The target is the HEPN domain-containing protein from a Thermoprotei archaeon.

Target sequence: MRRAFSPRDFLDLATQISKAVATREELYVTNIEEAWIRTGISRAYYAAFLYVRRLLGLSRYKKADVHQRVIKRLKVEGGGYKYIGHRLSMLRSMRNKADYDLPPAYVSTLRDLERAVKLSTEIMNRARRLRWPPRSTGAL

Starting minibinder sequence: MKKEEILEMLEERYDFVEKKYSKLSKKMEESGSGEYSPEDDKALDKYFEEMEQLWKIKQEVQENA

The predicted pose of the binder on its target:
């Protein structure tokens, strides 16, 4: 029986892509390597974003500004939540580049993917050490 | 200096700062109670801000072919 999808599965996928690119074991990876790298960066972001959005109680908030709303909410809370917000904001910028920008203006590298995975991992680890929802979750 | 050499210098600086960042972050995690020292929090933020700025500069250098 298959277990349900979780945001962590996207981080695991990004990590597997990072390892596959690093080892260069498979031609199908090396043949379109940057596409794999870009995909990994995007999934690392969504892993962290979906994880934190659920903890904030915003899973049903479907408006286009949801990414900005999640990040702003974290920054307003301060402390450890602000730490997560800053890192999620940088990771979002990395995802925007990977999703939308093309050569020669932008090229994704394995280093970029490794950094995205590290940021995503740190966000999830730090989130587990905080209380959810934050104390000031009221009408905001 | 060639574009590629500038980019590699930025990557090396990022990795250097990230190493300090990771060492401090691990120390803070292993402290037990998970309490934040204001000094450690400030140092961690300073490292992260430098990492973020280095990444932004890298993007600008890449774009100005």
């Amino acid at each position: 029986m298959r277990r349900a999808f979780s945001p962590r599965d996207f981080l695991d996928l990004a990590t597997q892509i990072s390892k596959a690119v690093a080892t260069r074991e498979e031609l199908y990876v090396t043949n379109i390597e940057e596409a794999w790298i870009r995909t990994g960066i995007s999934r690392a972001y969504y892993a962290a974003f979906l994880y934190v959005r659920r903890l904030l109680g915003l899973s049903r908030y479907k408006k286009a500004d949801v990414h900005q709303r999640v990040i702003k909410r974290l920054k307003v809370e301060g402390g450890g939540y602000k730490y997560i917000g800053h890192r999620l904001s940088m990771l979002r910028s990395m995802r925007n580049k990977a999703d939308y920008d093309l050569p020669p203006a932008y090229v994704s590298t394995l280093r970029d993917l490794e950094r995205a995975v590290k940021l995503s991992t740190e966000i999830m680890n730090r989130a587990r050490r905080l209380r959810w929802p934050p104390r000031s979750t009221g009408a905001l | 200096m060639k574009k590629e050499e500038i980019l590699e210098m930025l990557e090396e600086r990022y990795d250097f700062v990230e190493k300090k960042y990771s060492k401090l972050s691990k120390k803070m995690e292993e402290s037990g109670s998970g309490e934040y020292s204001p000094e450690d929090d400030k140092a961690l933020d300073k490292y992260f801000e430098e990492m973020e700025q280095l990444w932004k500069i890298k993007q600008e250098v890449q774009e100005n072919a």

All structures and binding effects described here are computational predictions, not experimental measurements.

## Mutant 1: W55H

W55H is predicted to be highly detrimental to binding relative to the starting design, which serves as the first template. Binder Trp55, in helix 2, lies against target Met90, Ser93, Met94 and Lys97, whereas the mutant cannot be placed reliably on the target. The smaller, more polar histidine probably covers this methionine-rich patch poorly.

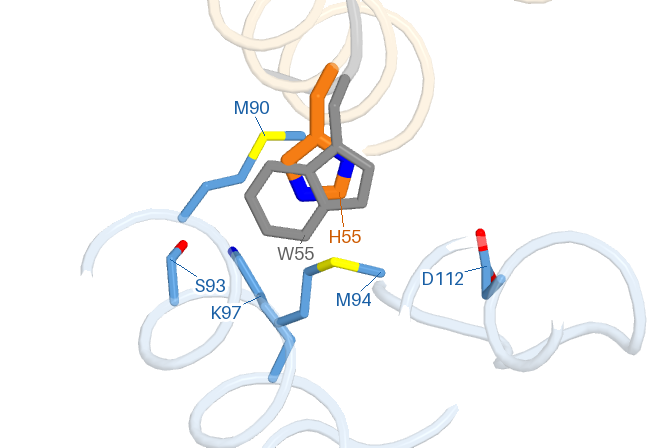
W55H beside target Met90, Ser93, Met94 and Lys97, with the old side chain gray, the new one orange and target residues blue. Throughout, dashed lines are the polar contacts of just the one model drawn; the text goes by what most predictions agree on, which may be fewer bonds.

## Mutant 2: E18L+F48E

With E18L+F48E, predicted binding drops sharply. In the template, binder Glu18 forms a salt bridge with target Lys118, and binder Phe48 rests against target His86, Arg87 and Met90. No dependable complex emerges for the mutant. Losing the charge pair, replacing a ring with a carboxylate, or both could be responsible.

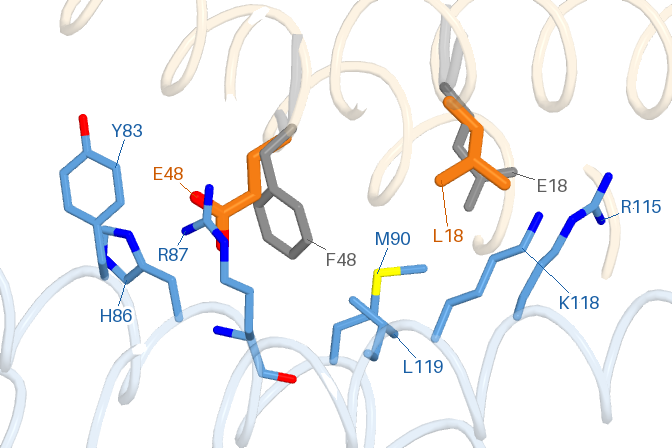
E18L+F48E superposed on the template's pose, near target His86, Arg87, Met90 and Lys118.

## Mutant 3: E8L+Y14W

Computed affinity following E8L+Y14W turns out about the same, and the template is kept. Binder Leu8 gives up a salt bridge to target Arg111, while Trp14 meets target Met90 and Arg115 as tyrosine does. New salt bridges, including those from binder Glu18 to target Arg111 and Arg115, may offset the loss.

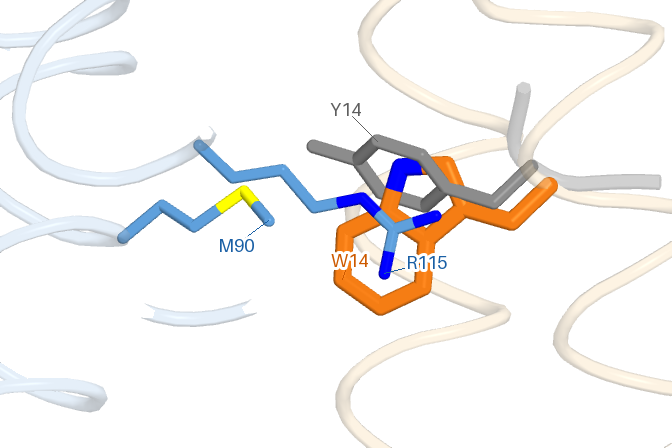
Y14W beside target Met90 and Arg115.

## Mutant 4: E11K+E29R

Given E11K+E29R, the binder is expected to bind far less strongly. In the template, binder Glu11 pairs with target Arg115 and contacts Arg111, while binder Glu29 grazes target Arg129. The mutant's placement is uncertain. Both mutations put positive charge near arginines, so repulsion is plausible at either site.

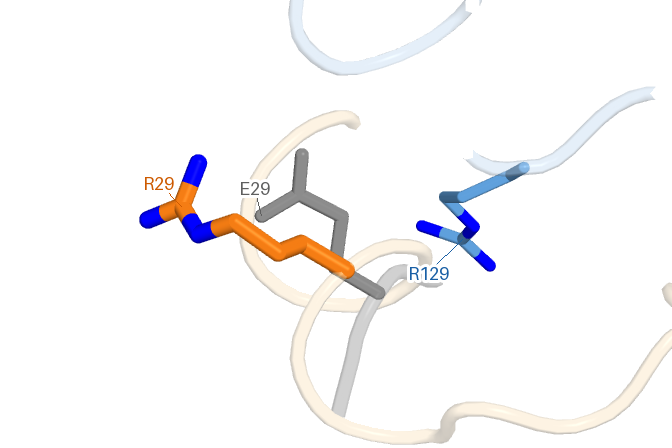
E29R superposed on the template's pose, near target Arg129.

## Mutant 5: E18D+D41E

After E18D+D41E, the binder is predicted to bind tighter, and this mutant becomes the template. Binder Asp18 retains the salt bridge to target Lys118, and position 41 has no persistent target contact before or after. Both mutations preserve charge while changing length, but the contacts do not explain the gain.

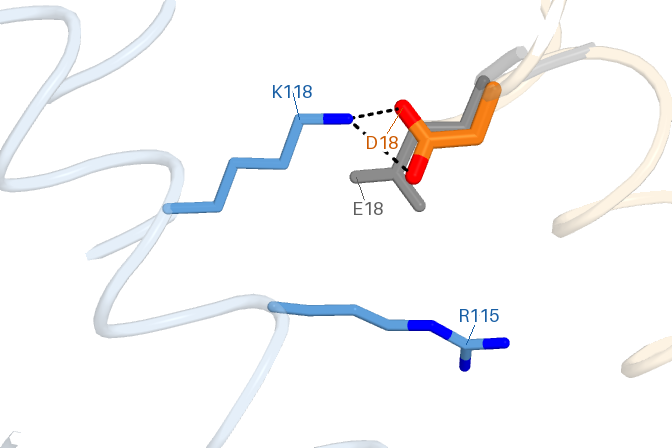
E18D beside target Arg115 and Lys118.

## Mutant 6: E11G

Relative to the new template, E11G is modelled as very harmful to binding. Binder Glu11 bridges to target Arg115 and lies along Arg111, whereas glycine only brushes Arg111. The acid's attraction to these arginines apparently outweighs its proximity to target Asp112. Glycine may also destabilize helix 1.

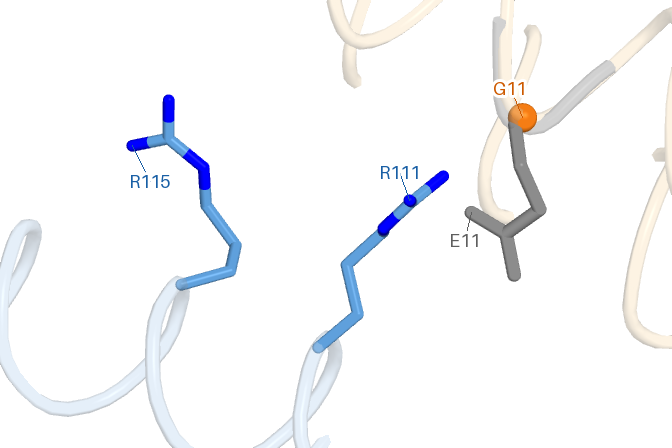
E11G beside target Arg111 and Arg115.

## Mutant 7: Y14T+E29L

For Y14T+E29L, computed binding falls steeply. Binder Tyr14 covers target Met90 and Arg115, but threonine scarcely reaches Arg115. Binder Leu29 touches target Arg126 and Arg129 without the salt bridges that glutamate makes to them. Lost aromatic surface and lost charge pairing may both contribute.

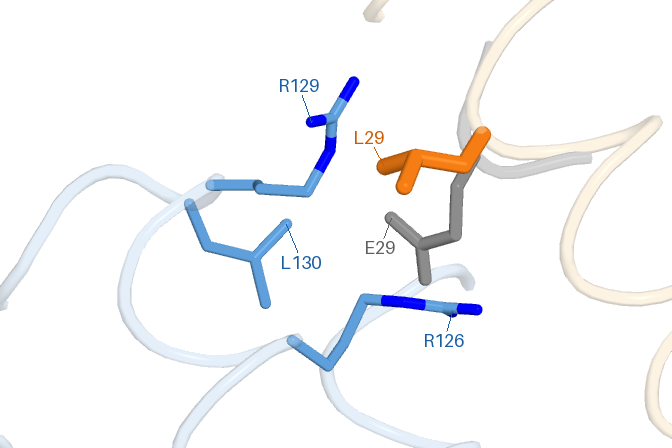
E29L near target Arg126, Arg129 and Leu130, with the template superposed on the mutant's pose.

## Mutant 8: Y21M

Predicted affinity following Y21M turns out much lower. Binder Tyr21 hydrogen-bonds to target Arg87 and Glu122. Methionine settles against target Tyr83 and Arg87 without those bonds, and binder Asp18 now approaches the like-charged target Glu122. A flexible, nonpolar chain seems a poor substitute for a hydroxyl-bearing ring.

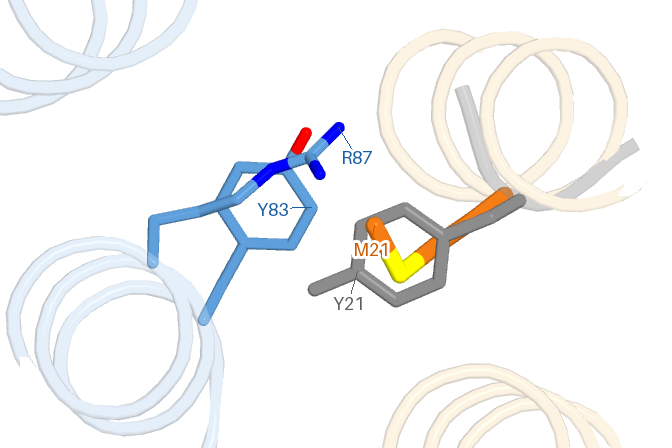
Y21M near target Tyr83 and Arg87, with the template superposed on the mutant's pose.

## Mutant 9: F48H

If the binder carries F48H, it is expected to bind about as strongly, so the template stays. Binder Phe48 contacts target His86, Arg87, Met90 and Leu119; histidine keeps only His86. A ring against that residue may suffice, or a new hydrogen bond from binder Glu52 to target Ser89 may compensate.

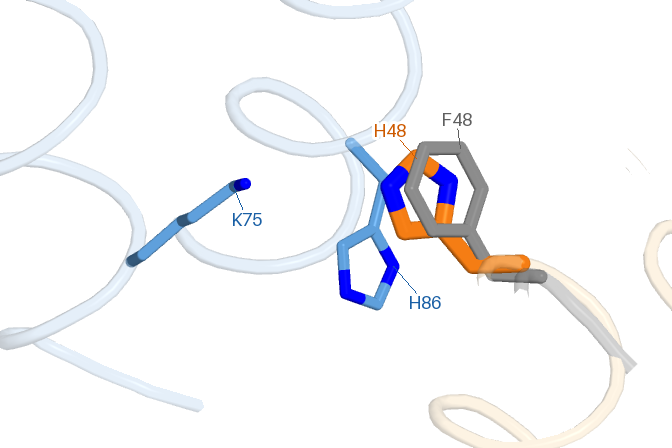
F48H near target Lys75 and His86, with the template superposed on the mutant's pose.

## Mutant 10: W55R

After W55R, the binder is predicted to bind far more loosely. Binder Trp55 sits on target Met90, Met94 and Lys97, while the arginine mutant has no well-defined binding arrangement. Although large, arginine presumably suits neither the nonpolar methionines nor the positive lysine.

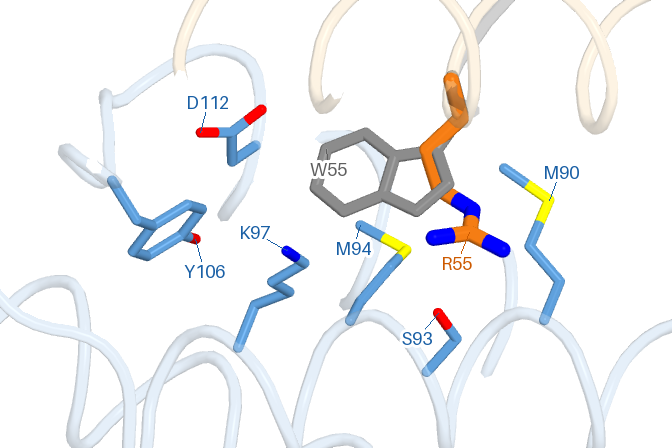
W55R superposed on the template's pose, near target Met90, Met94 and Lys97.

## Mutant 11: W55V

W55V is computed to be strongly detrimental to binding. Binder Val55 loses tryptophan's contacts with target Met90 and Met94 and only skims Lys97, which also loses its salt bridge to binder Glu63. Together with the histidine and arginine mutants, this suggests that the site needs both bulk and nonpolar surface.

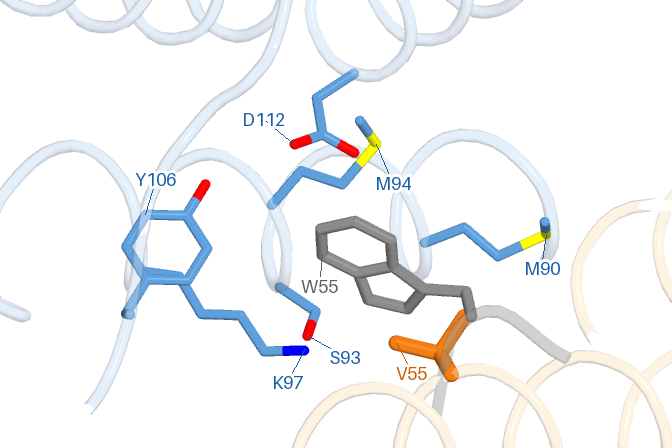
W55V beside target Met90, Met94 and Lys97.

## Mutant 12: S25A

With S25A, predicted binding goes up, and the mutation joins the template. Binder Ser25 has only marginal contact with target Glu122 and Arg126, whereas alanine nestles against target Tyr83. Nonpolar contact with the ring and alanine's greater helix propensity may explain the gain, which comes although binder Tyr14 leaves target Met90.

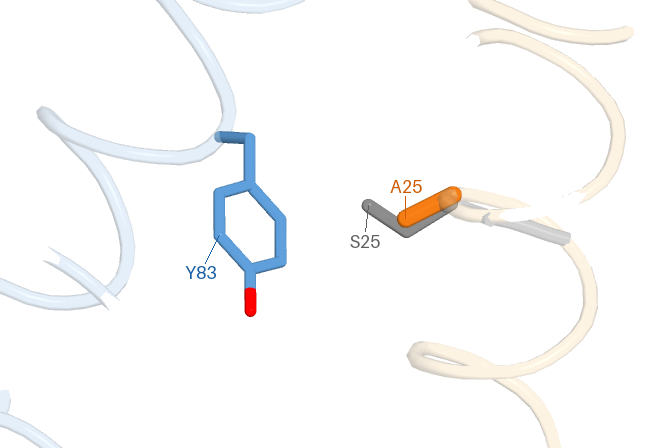
S25A near target Tyr83, with the previous template superposed on the mutant's pose.

## Mutant 13: Y21F

Modelled affinity following Y21F turns out lower. In the current template, binder Tyr21 lies against target Tyr83, His86 and Arg87 and hydrogen-bonds to His86. Phenylalanine preserves the packing but cannot make that bond, which points to a contribution from the hydroxyl.

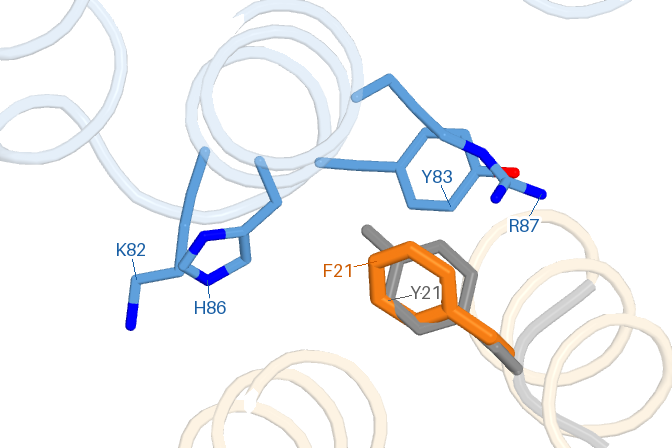
Y21F beside target Tyr83, His86 and Arg87.

## Mutant 14: Y14F+D45L

Carrying Y14F+D45L, the binder is expected to bind much less strongly. Binder Phe14 keeps contact with target Arg115 and regains Met90. Binder Asp45 makes a salt bridge to target Lys82 and a hydrogen bond to His86, which leucine trades for packing against Tyr83 and His86. That polar loss seems the likelier cause, though neither mutation is tested alone.

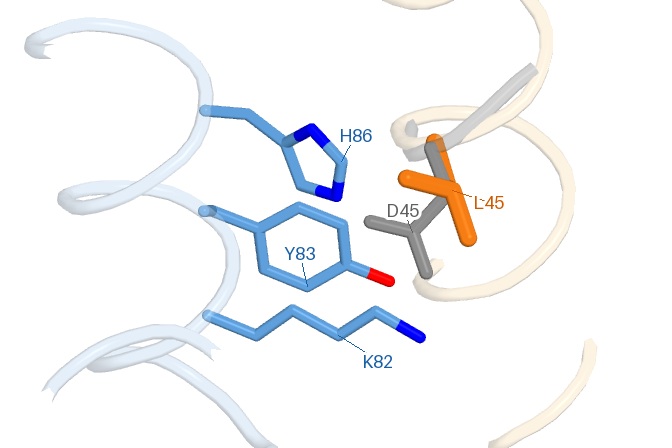
D45L near target Lys82, Tyr83 and His86, with the template superposed on the mutant's pose.

## Mutant 15: M51Q

After M51Q, predicted binding is far weaker. Binder Met51 lightly touches target Arg87 and Met90. Glutamine gains a hydrogen bond to Arg87, but binder Tyr21 loses its hold on target Tyr83 and His86. The new bond may therefore come at the expense of a better arrangement nearby.

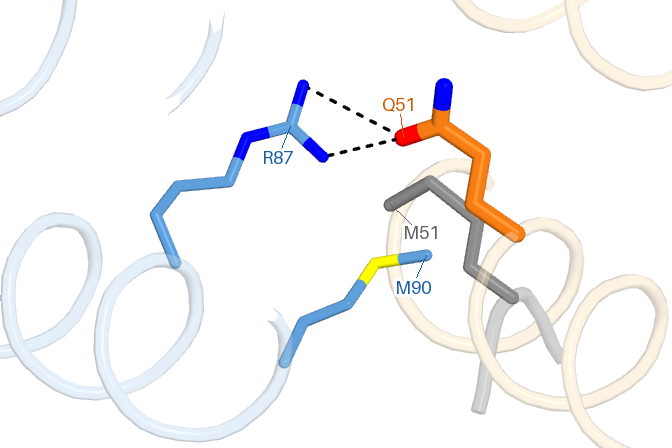
M51Q beside target Arg87 and Met90.

## Mutant 16: S22H+F48M

S22H+F48M is predicted to be detrimental relative to the template. Binder His22 exchanges serine's hydrogen bond to target Arg87 for contact with Lys118. Binder Met48 extends beyond target His86 to Tyr83 and Arg87, while binder Tyr21 again disengages from Tyr83 and His86. The lost contacts may outweigh the added ones, with either mutation possibly responsible.

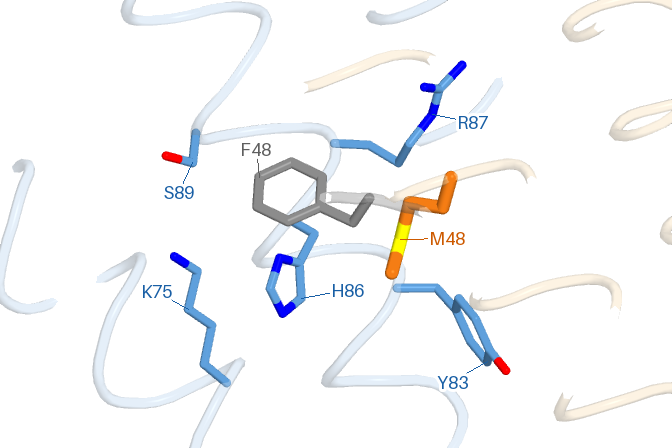
F48M beside target Tyr83, His86 and Arg87.

## Mutant 17: Y21F+Q59N

For Y21F+Q59N, computed binding goes down. Binder Phe21 again lacks the hydrogen bond to target His86, and the shorter binder Asn59 keeps contact with target Lys97 but not Tyr106. Because Y21F alone is also unfavorable, the effect of Q59N is unclear.

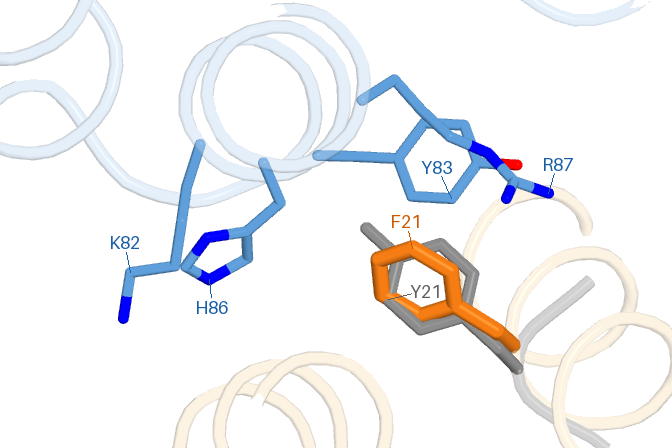
Y21F beside target Lys82, Tyr83, His86 and Arg87.

## Final design and target preferences

The best design carries E18D+S25A+D41E and is predicted to bind far better than the starting design, with a confidently modelled interface.

Final sequence: MKKEEILEMLEERYDFVDKKYSKLAKKMEESGSGEYSPEDEKALDKYFEEMEQLWKIKQEVQENA

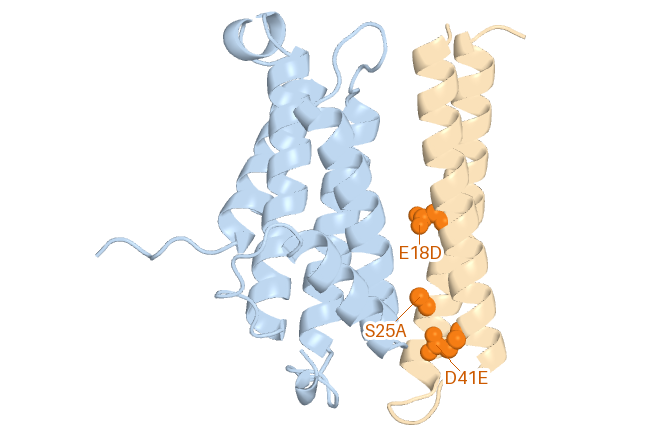
The final complex, with the target pale blue, the binder pale orange and the side chains of E18D+S25A+D41E as orange spheres.

The predictions favor a binder that meets this basic surface with acidic side chains. In helix 1, binder Glu11 and Asp15 pair with target Arg115, Asp18 with target Arg87 and Lys118, and Glu29 with target Arg126 and Arg129. In helix 2, binder Glu41 and Asp45 pair with target Lys82 in the final complex. Of these charges, only that of Glu11 is tested in isolation.

The clearest preferences are for tryptophan at binder position 55, over target Met90 and Met94, and tyrosine at 21, with its hydroxyl bonded to target His86. Alanine is favored over serine at binder position 25, and methionine over glutamine at 51. Binder positions 14 and 48 appear to tolerate some other rings.

The models argue against shrinking or charging binder Trp55, removing the hydroxyl of Tyr21, and stripping or reversing the charge of Glu11. They also caution against adding contacts that draw binder Tyr21 away from target Tyr83 and His86.